Interviewer: A tyrosine on a loop stands out in this site, next to the strands of our target, the ribonuclease P protein component from Prevotellaceae.

The target sequence is: MVEKPSNSFPKQERICSKKLMDRLFNGRESHAMSAYPIRVIYRFETQEGGDDELPKAQVLMSVPKKCFKRAVKRNRVKRQMREAYRCNRHLLTAQVPENKSVLIAFVWLDAALYPTKEVAEKMKNLLQRISEKL

The starting minibinder, 92 residues long, is: QEEEEEESDRSQFYALLIIVDELLMKYAKKIKVADISKKEDSFTIEFEIEIGDKTYEAEFSISYEDFRSLKLPEIREMIEKFLKSFLFKVRQ

Structure prediction before any mutation:
Amino acid sequence: MVEKPSNSFPKQERICSKKLMDRLFNGRESHAMSAYPIRVIYRFETQEGGDDELPKAQVLMSVPKKCFKRAVKRNRVKRQMREAYRCNRHLLTAQVPENKSVLIAFVWLDAALYPTKEVAEKMKNLLQRISEKL
Amino acid sequence: QEEEEEESDRSQFYALLIIVDELLMKYAKKIKVADISKKEDSFTIEFEIEIGDKTYEAEFSISYEDFRSLKLPEIREMIEKFLKSFLFKVRQ
Repeated sequence: MVEKPSNSFPKQERICSKKLMDRLFNGRESHAMSAYPIRVIYRFETQEGGDDELPKAQVLMSVPKKCFKRAVKRNRVKRQMREAYRCNRHLLTAQVPENKSVLIAFVWLDAALYPTKEVAEKMKNLLQRISEKL
Repeated sequence: QEEEEEESDRSQFYALLIIVDELLMKYAKKIKVADISKKEDSFTIEFEIEIGDKTYEAEFSISYEDFRSLKLPEIREMIEKFLKSFLFKVRQ
């Protein structure tokens, strides 16, 4: 399937299926790490049969209500993480072998807002560390 | 039944992540989590602490059987006690 990037986040790069969500959050081969205030859960997938045209990475951004009760702040942090991911995802995707892909969930941990530059630095750190696990 | 056991395993990993997230909020300036993973018989958490230019590492493990038999506050207390001991030793 060939889908064009949207003005926010390509649907192909988002985790939208319950099956993928279950595999990532509850799967046997899932790992977690942190670069505070961001925690990731990730899982490498082998591309065998089925949909060989999936993107190298599929991601989810989560900002729990326990961090910010107001949706405006939660959505602001989600946008920061999405932008940081879009700008830096090449650090991981360029390293993913042709026969593999990765599922990643980014979860915000703090009750405070962070500068955009710091969010980008933490995102960069996590993406590089994930790529080193390949 | 097999589906119930797999649901319990998924719930345990998620519960552990929540506990670790809460502890990270409390100790954020001192502690980084390098890895949280499921091993054959246990959950394992690798912690790192940077003091000055030095990095210190510690590993906490809890068997699936112990995780299932304990209440979540007890598990949190075990991990926090481990972290406090680790932080104390590192400051020496």

Designer: Every structure and binding change here comes from a prediction model's assessment, with nothing measured.

Interviewer: Does L17A push the binder's affinity up or down?

Designer: Far down, in the prediction. Leu17, on the binder's first helix, rests against target Arg39 and Ile41. Alanine probably removes useful packing, and the mutant has no reliable placement.

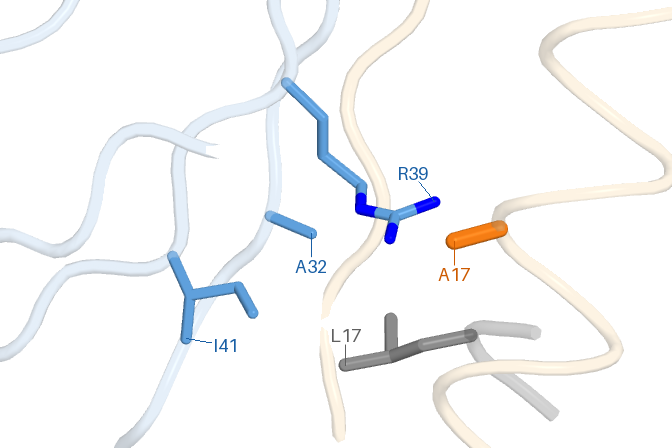
L17A is shown near target Ala32, Arg39 and Ile41, with the old side chain gray, the new one orange and the target's residues blue. These views use one predicted model apiece and draw its polar contacts as dashes; the discussion ignores those that don't recur across predictions.

Interviewer: How does D35E compare with the parent, our best design so far?

Designer: It probably outperforms it. On the binder's first strand, Asp35 hydrogen-bonds to target His31. The longer glutamate instead meets target Met33, hydrogen-bonds to Tyr42 and forms a salt bridge with Lys133. Reach may explain the gain, though the binder also shifts and trades other contacts. This mutant becomes the parent.

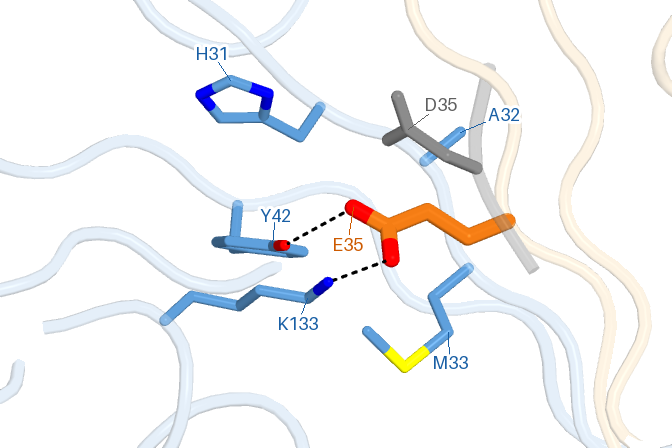
D35E is shown with target His31, Met33, Tyr42 and Lys133.

Interviewer: If we make L24F, do we lose affinity?

Designer: Yes, predicted affinity falls sharply. Leu24, on the binder's first helix, fits against target Ser34, Ala35 and Tyr36. Phenylalanine yields no dependable pose, perhaps because its ring is too bulky.

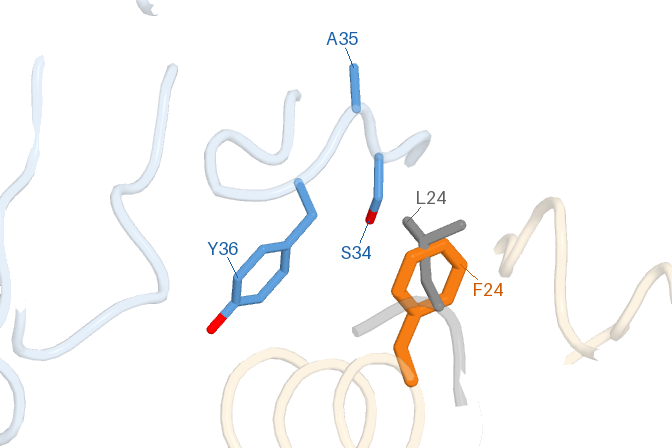
L24F is shown with target Ser34, Ala35 and Tyr36.

Interviewer: Which way does L24Q/E48R move affinity?

Designer: Steeply down, the model suggests, leaving the binding arrangement uncertain. The binder's Leu24 turns polar, while its second-strand Glu48, which pairs with target Arg129, turns positive. Either could hurt, and this mutant cannot separate them.

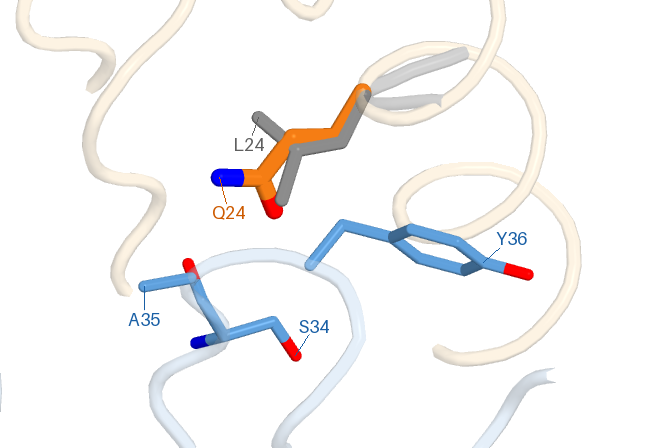
L24Q is laid onto the parent's pose beside target Ser34, Ala35 and Tyr36.

Interviewer: How does R10L fare against the parent?

Designer: Probably far worse. Arg10, on the binder's first helix, lies against target Asn26 and hydrogen-bonds to it. A leucine side chain cannot make that bond, which may be why no convincing complex emerges.

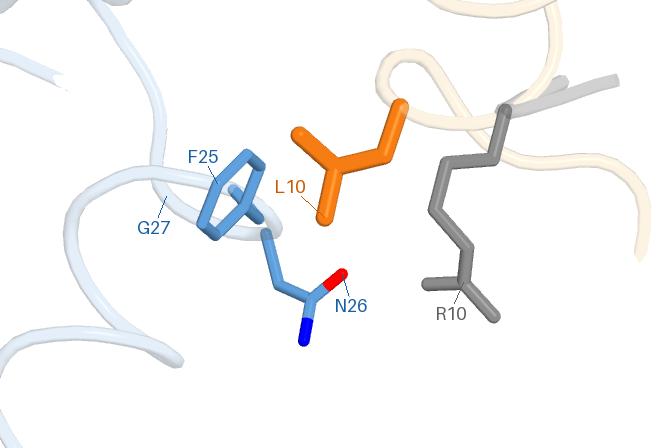
R10L is shown with target Phe25, Asn26 and Gly27.

Interviewer: Does V33D cost affinity?

Designer: Yes, the expected loss is large, and the pose is unresolved. The binder's first-strand Val33 nestles against target Met33 and Arg129. Despite that arginine's charge, the spot seems to prefer a nonpolar side chain to an acid.

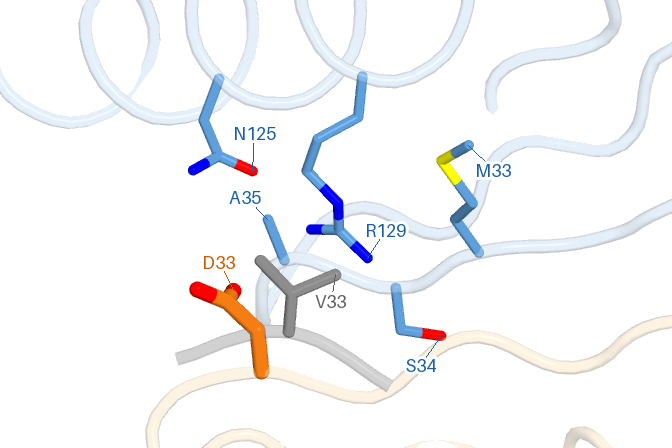
V33D is shown with target Met33 and Arg129.

Interviewer: And V33K, up or down?

Designer: Down, by prediction, though less severely. Lysine still touches target Arg129, but brings like charges together and loses Met33. With both charges disfavored, valine's nonpolar packing looks important.

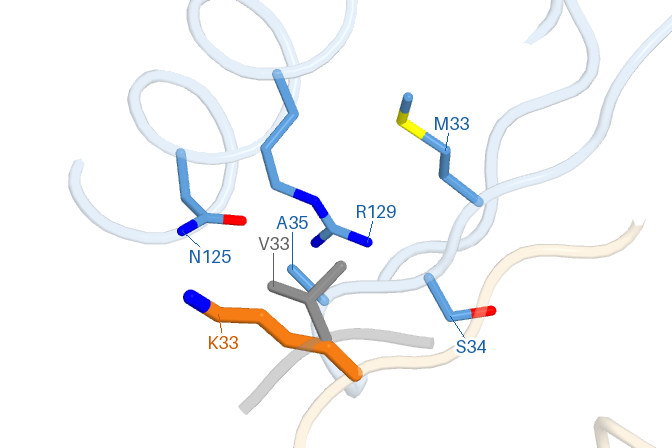
V33K is shown with target Met33 and Arg129.

Interviewer: How do you rate E48S against the parent?

Designer: It probably falls far short, with no trustworthy pose. Serine cannot replace the salt bridge from binder Glu48 to target Arg129, suggesting that this pair matters in its own right.

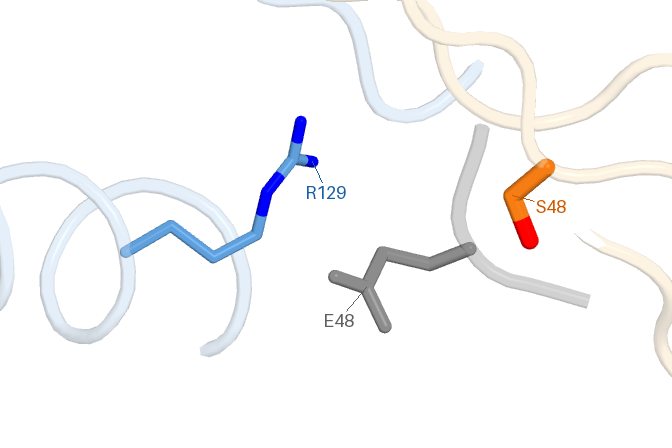
E48S is shown with target Arg129.

Interviewer: Do we lose affinity with L24Q alone?

Designer: Yes, modelled affinity drops heavily and the placement is again doubtful, even with binder Glu48 intact. Glutamine's polar amide seems a poor substitute for leucine against target Ala35 and Tyr36.

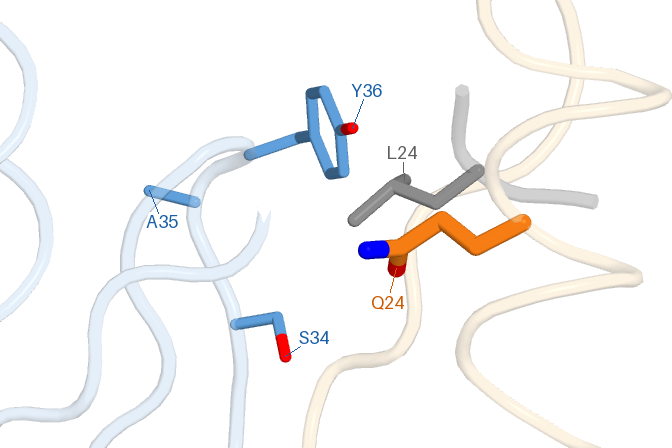
L24Q is shown with target Ser34, Ala35 and Tyr36.

Interviewer: Does I18D raise or lower affinity?

Designer: It raises predicted affinity greatly. Ile18, on the binder's first helix, only grazes target Arg39, whereas aspartate forms a salt bridge with it, the likely source of the gain. Binder Ile36 also gains packing against target Ala32. The parent now carries D35E and I18D.

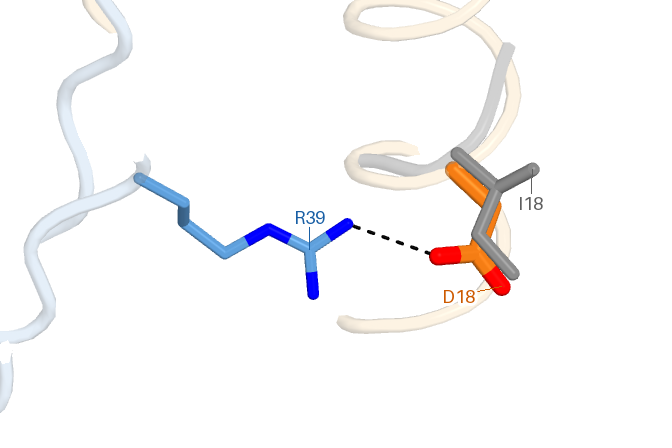
I18D is shown with target Arg39.

Interviewer: How does I36L/K38R compare with that parent?

Designer: It probably does better. On the binder's first strand, Leu36 keeps the backbone hydrogen bond with target Ala32 but loses isoleucine's packing there. Binder Lys38 merely brushes a target loop, while arginine bonds to that loop's Gly27 backbone and leans on Arg28. Neither change is isolated, and both carry forward.

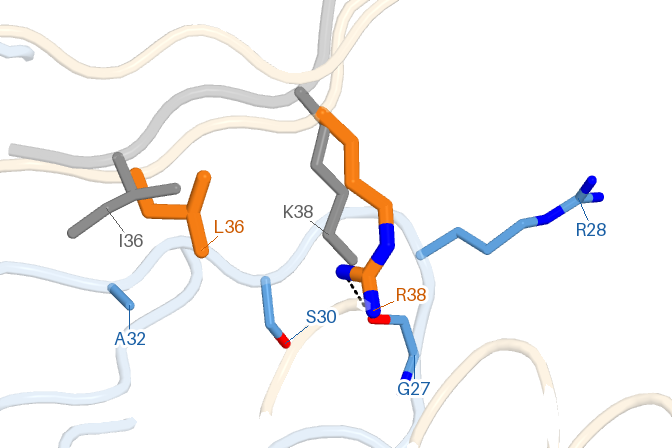
I36L/K38R is shown with target Gly27, Arg28, Ser30 and Ala32.

Interviewer: If we make F13W/L17A, does affinity fall?

Designer: Yes, a long way in the model. Phe13, on the binder's first helix, touches target Ala32, and tryptophan adds Ser30 and His31. But binder Ala17 loses Ala32, the pose shifts, and hydrogen bonds to target Asn26 and Phe25 disappear.

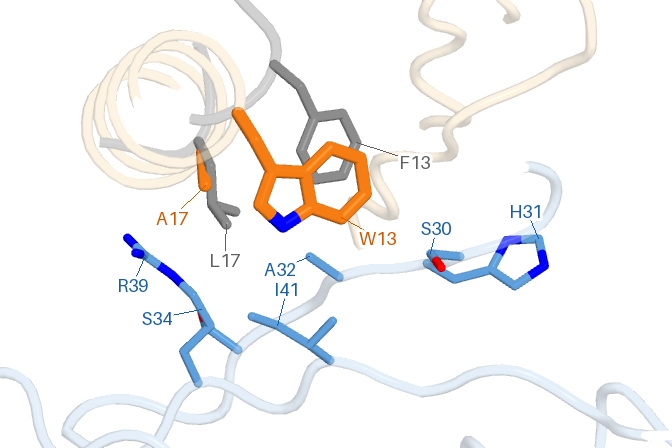
F13W/L17A is shown with target Ser30, His31, Ala32 and Arg39.

Interviewer: Which direction does L24N/A34E take affinity?

Designer: Sharply down, as computed. Binder Ala34 pairs backbones with target Ser34; glutamate instead forms a salt bridge with target Arg129. Asparagine loses leucine's hold on target Ser34 and Tyr36, the binder shifts, and its Asp18 parts from target Arg39. A new salt bridge need not mean a net gain.

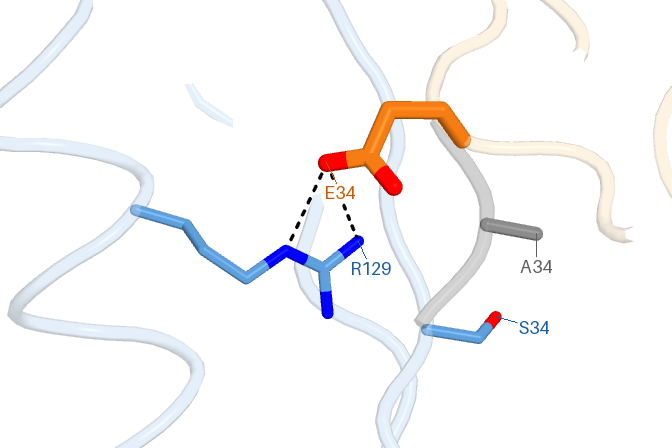
A34E is shown with target Ser34 and Arg129.

Interviewer: How does S61T stand against the parent?

Designer: It probably matches it. Neither side chain, on the binder's third strand, consistently reaches the target. Binder Arg10 loses its hydrogen bond to target Asn26 at no evident cost, so that bond alone may not explain R10L. The parent stays.

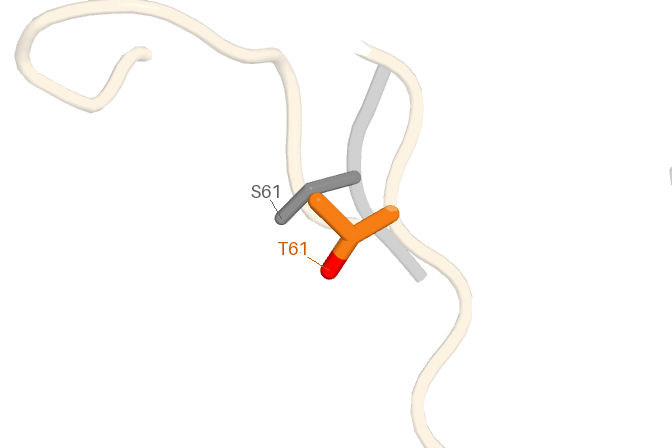
S61T is shown with no target residue close enough to draw.

Interviewer: Does L17A alone cost this parent affinity?

Designer: Yes, predicted affinity falls, though less than with F13W/L17A. Alanine keeps target Arg39 but loses Ala32, and the shifted binder gives up bonds to target Asn26 and Phe25. Leucine's bulk may help seat the helix.

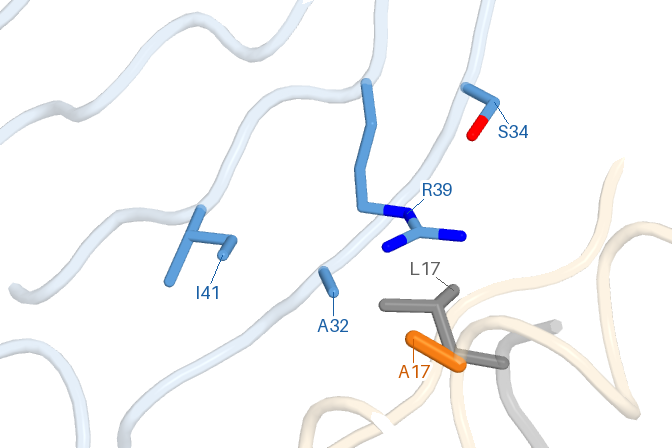
L17A is shown with target Ala32, Arg39 and Ile41.

Interviewer: Is affinity higher or lower with L17A/V33H?

Designer: Much lower, the model suggests. Binder Ala17 hardly reaches target Arg39, while histidine retains valine's contacts with target Met33 and Arg129. Comparison with L17A alone implies that histidine adds a cost, which its own contacts don't explain.

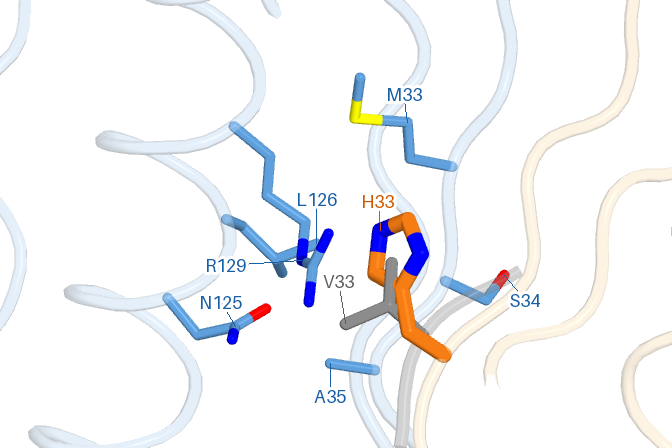
V33H is shown with target Met33 and Arg129.

Interviewer: How does L24V/M25D compare with the parent?

Designer: It probably does far worse. Both binder helix positions still touch target Tyr36, but valine loses target Ser34, and aspartate puts a charge where methionine offers a nonpolar surface. Either may contribute.

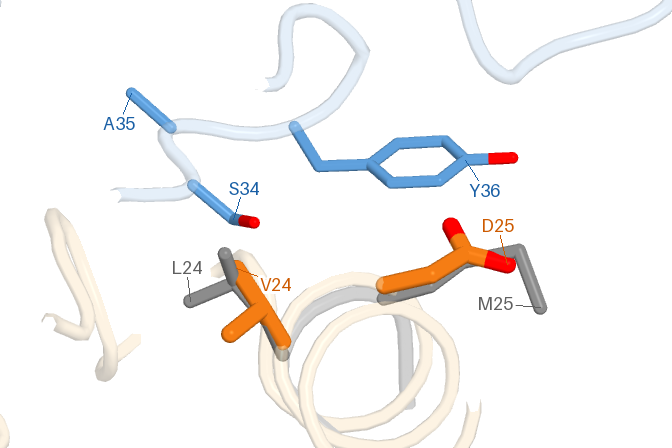
L24V/M25D is shown with target Ser34, Ala35 and Tyr36.

Interviewer: If we make F13W alone, do we lose affinity?

Designer: No, predicted affinity is about the same, and the parent stays. Tryptophan keeps target Ala32 and adds His31 without clear benefit. That points to L17A as the main liability in F13W/L17A, although the pair fares worse than L17A alone.

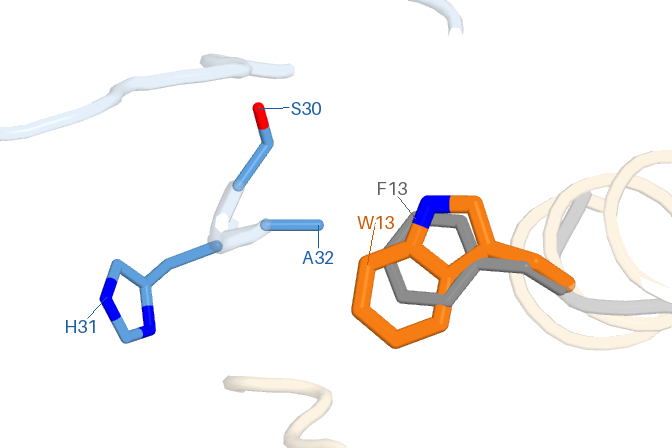
F13W is shown with target Ser30, His31 and Ala32.

Interviewer: Which design comes out best overall?

Designer: The one carrying I18D/D35E/I36L/K38R, predicted to bind far better than the start, with a confidently modelled interface.

Its sequence is: QEEEEEESDRSQFYALLDIVDELLMKYAKKIKVAELSRKEDSFTIEFEIEIGDKTYEAEFSISYEDFRSLKLPEIREMIEKFLKSFLFKVRQ

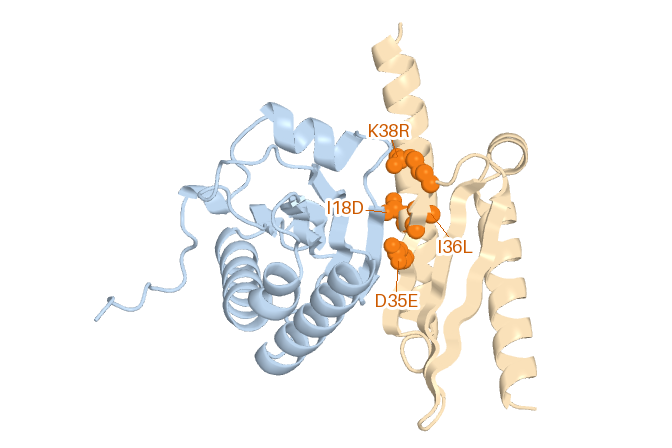
The final complex is shown with the target pale blue, the binder pale orange and the side chains that differ from the start as orange spheres.

Interviewer: So what does this target want from a binder?

Designer: The predictions favor acids placed to meet its positive charges: binder Asp18 and Asp21 at target Arg39, binder Glu35 at target Lys133, and binder Glu48 at target Arg129.

They also favor nonpolar side chains of suitable size: binder Leu17 against target Ala32 and Arg39, binder Leu24 and Met25 against target Tyr36, and binder Val33 against target Met33. Position 13 accepts phenylalanine or tryptophan.

The binder's first strand pairs its backbone with target Ala32 and Ser34, while its Arg10, Tyr14 and Arg38 hydrogen-bond to the target stretch from Phe25 to Gly27.

The predictions disfavor shrinking binder Leu17, making Leu24 aromatic or polar, putting either charge at 33, swapping Arg10 for leucine, or removing the acid at 48.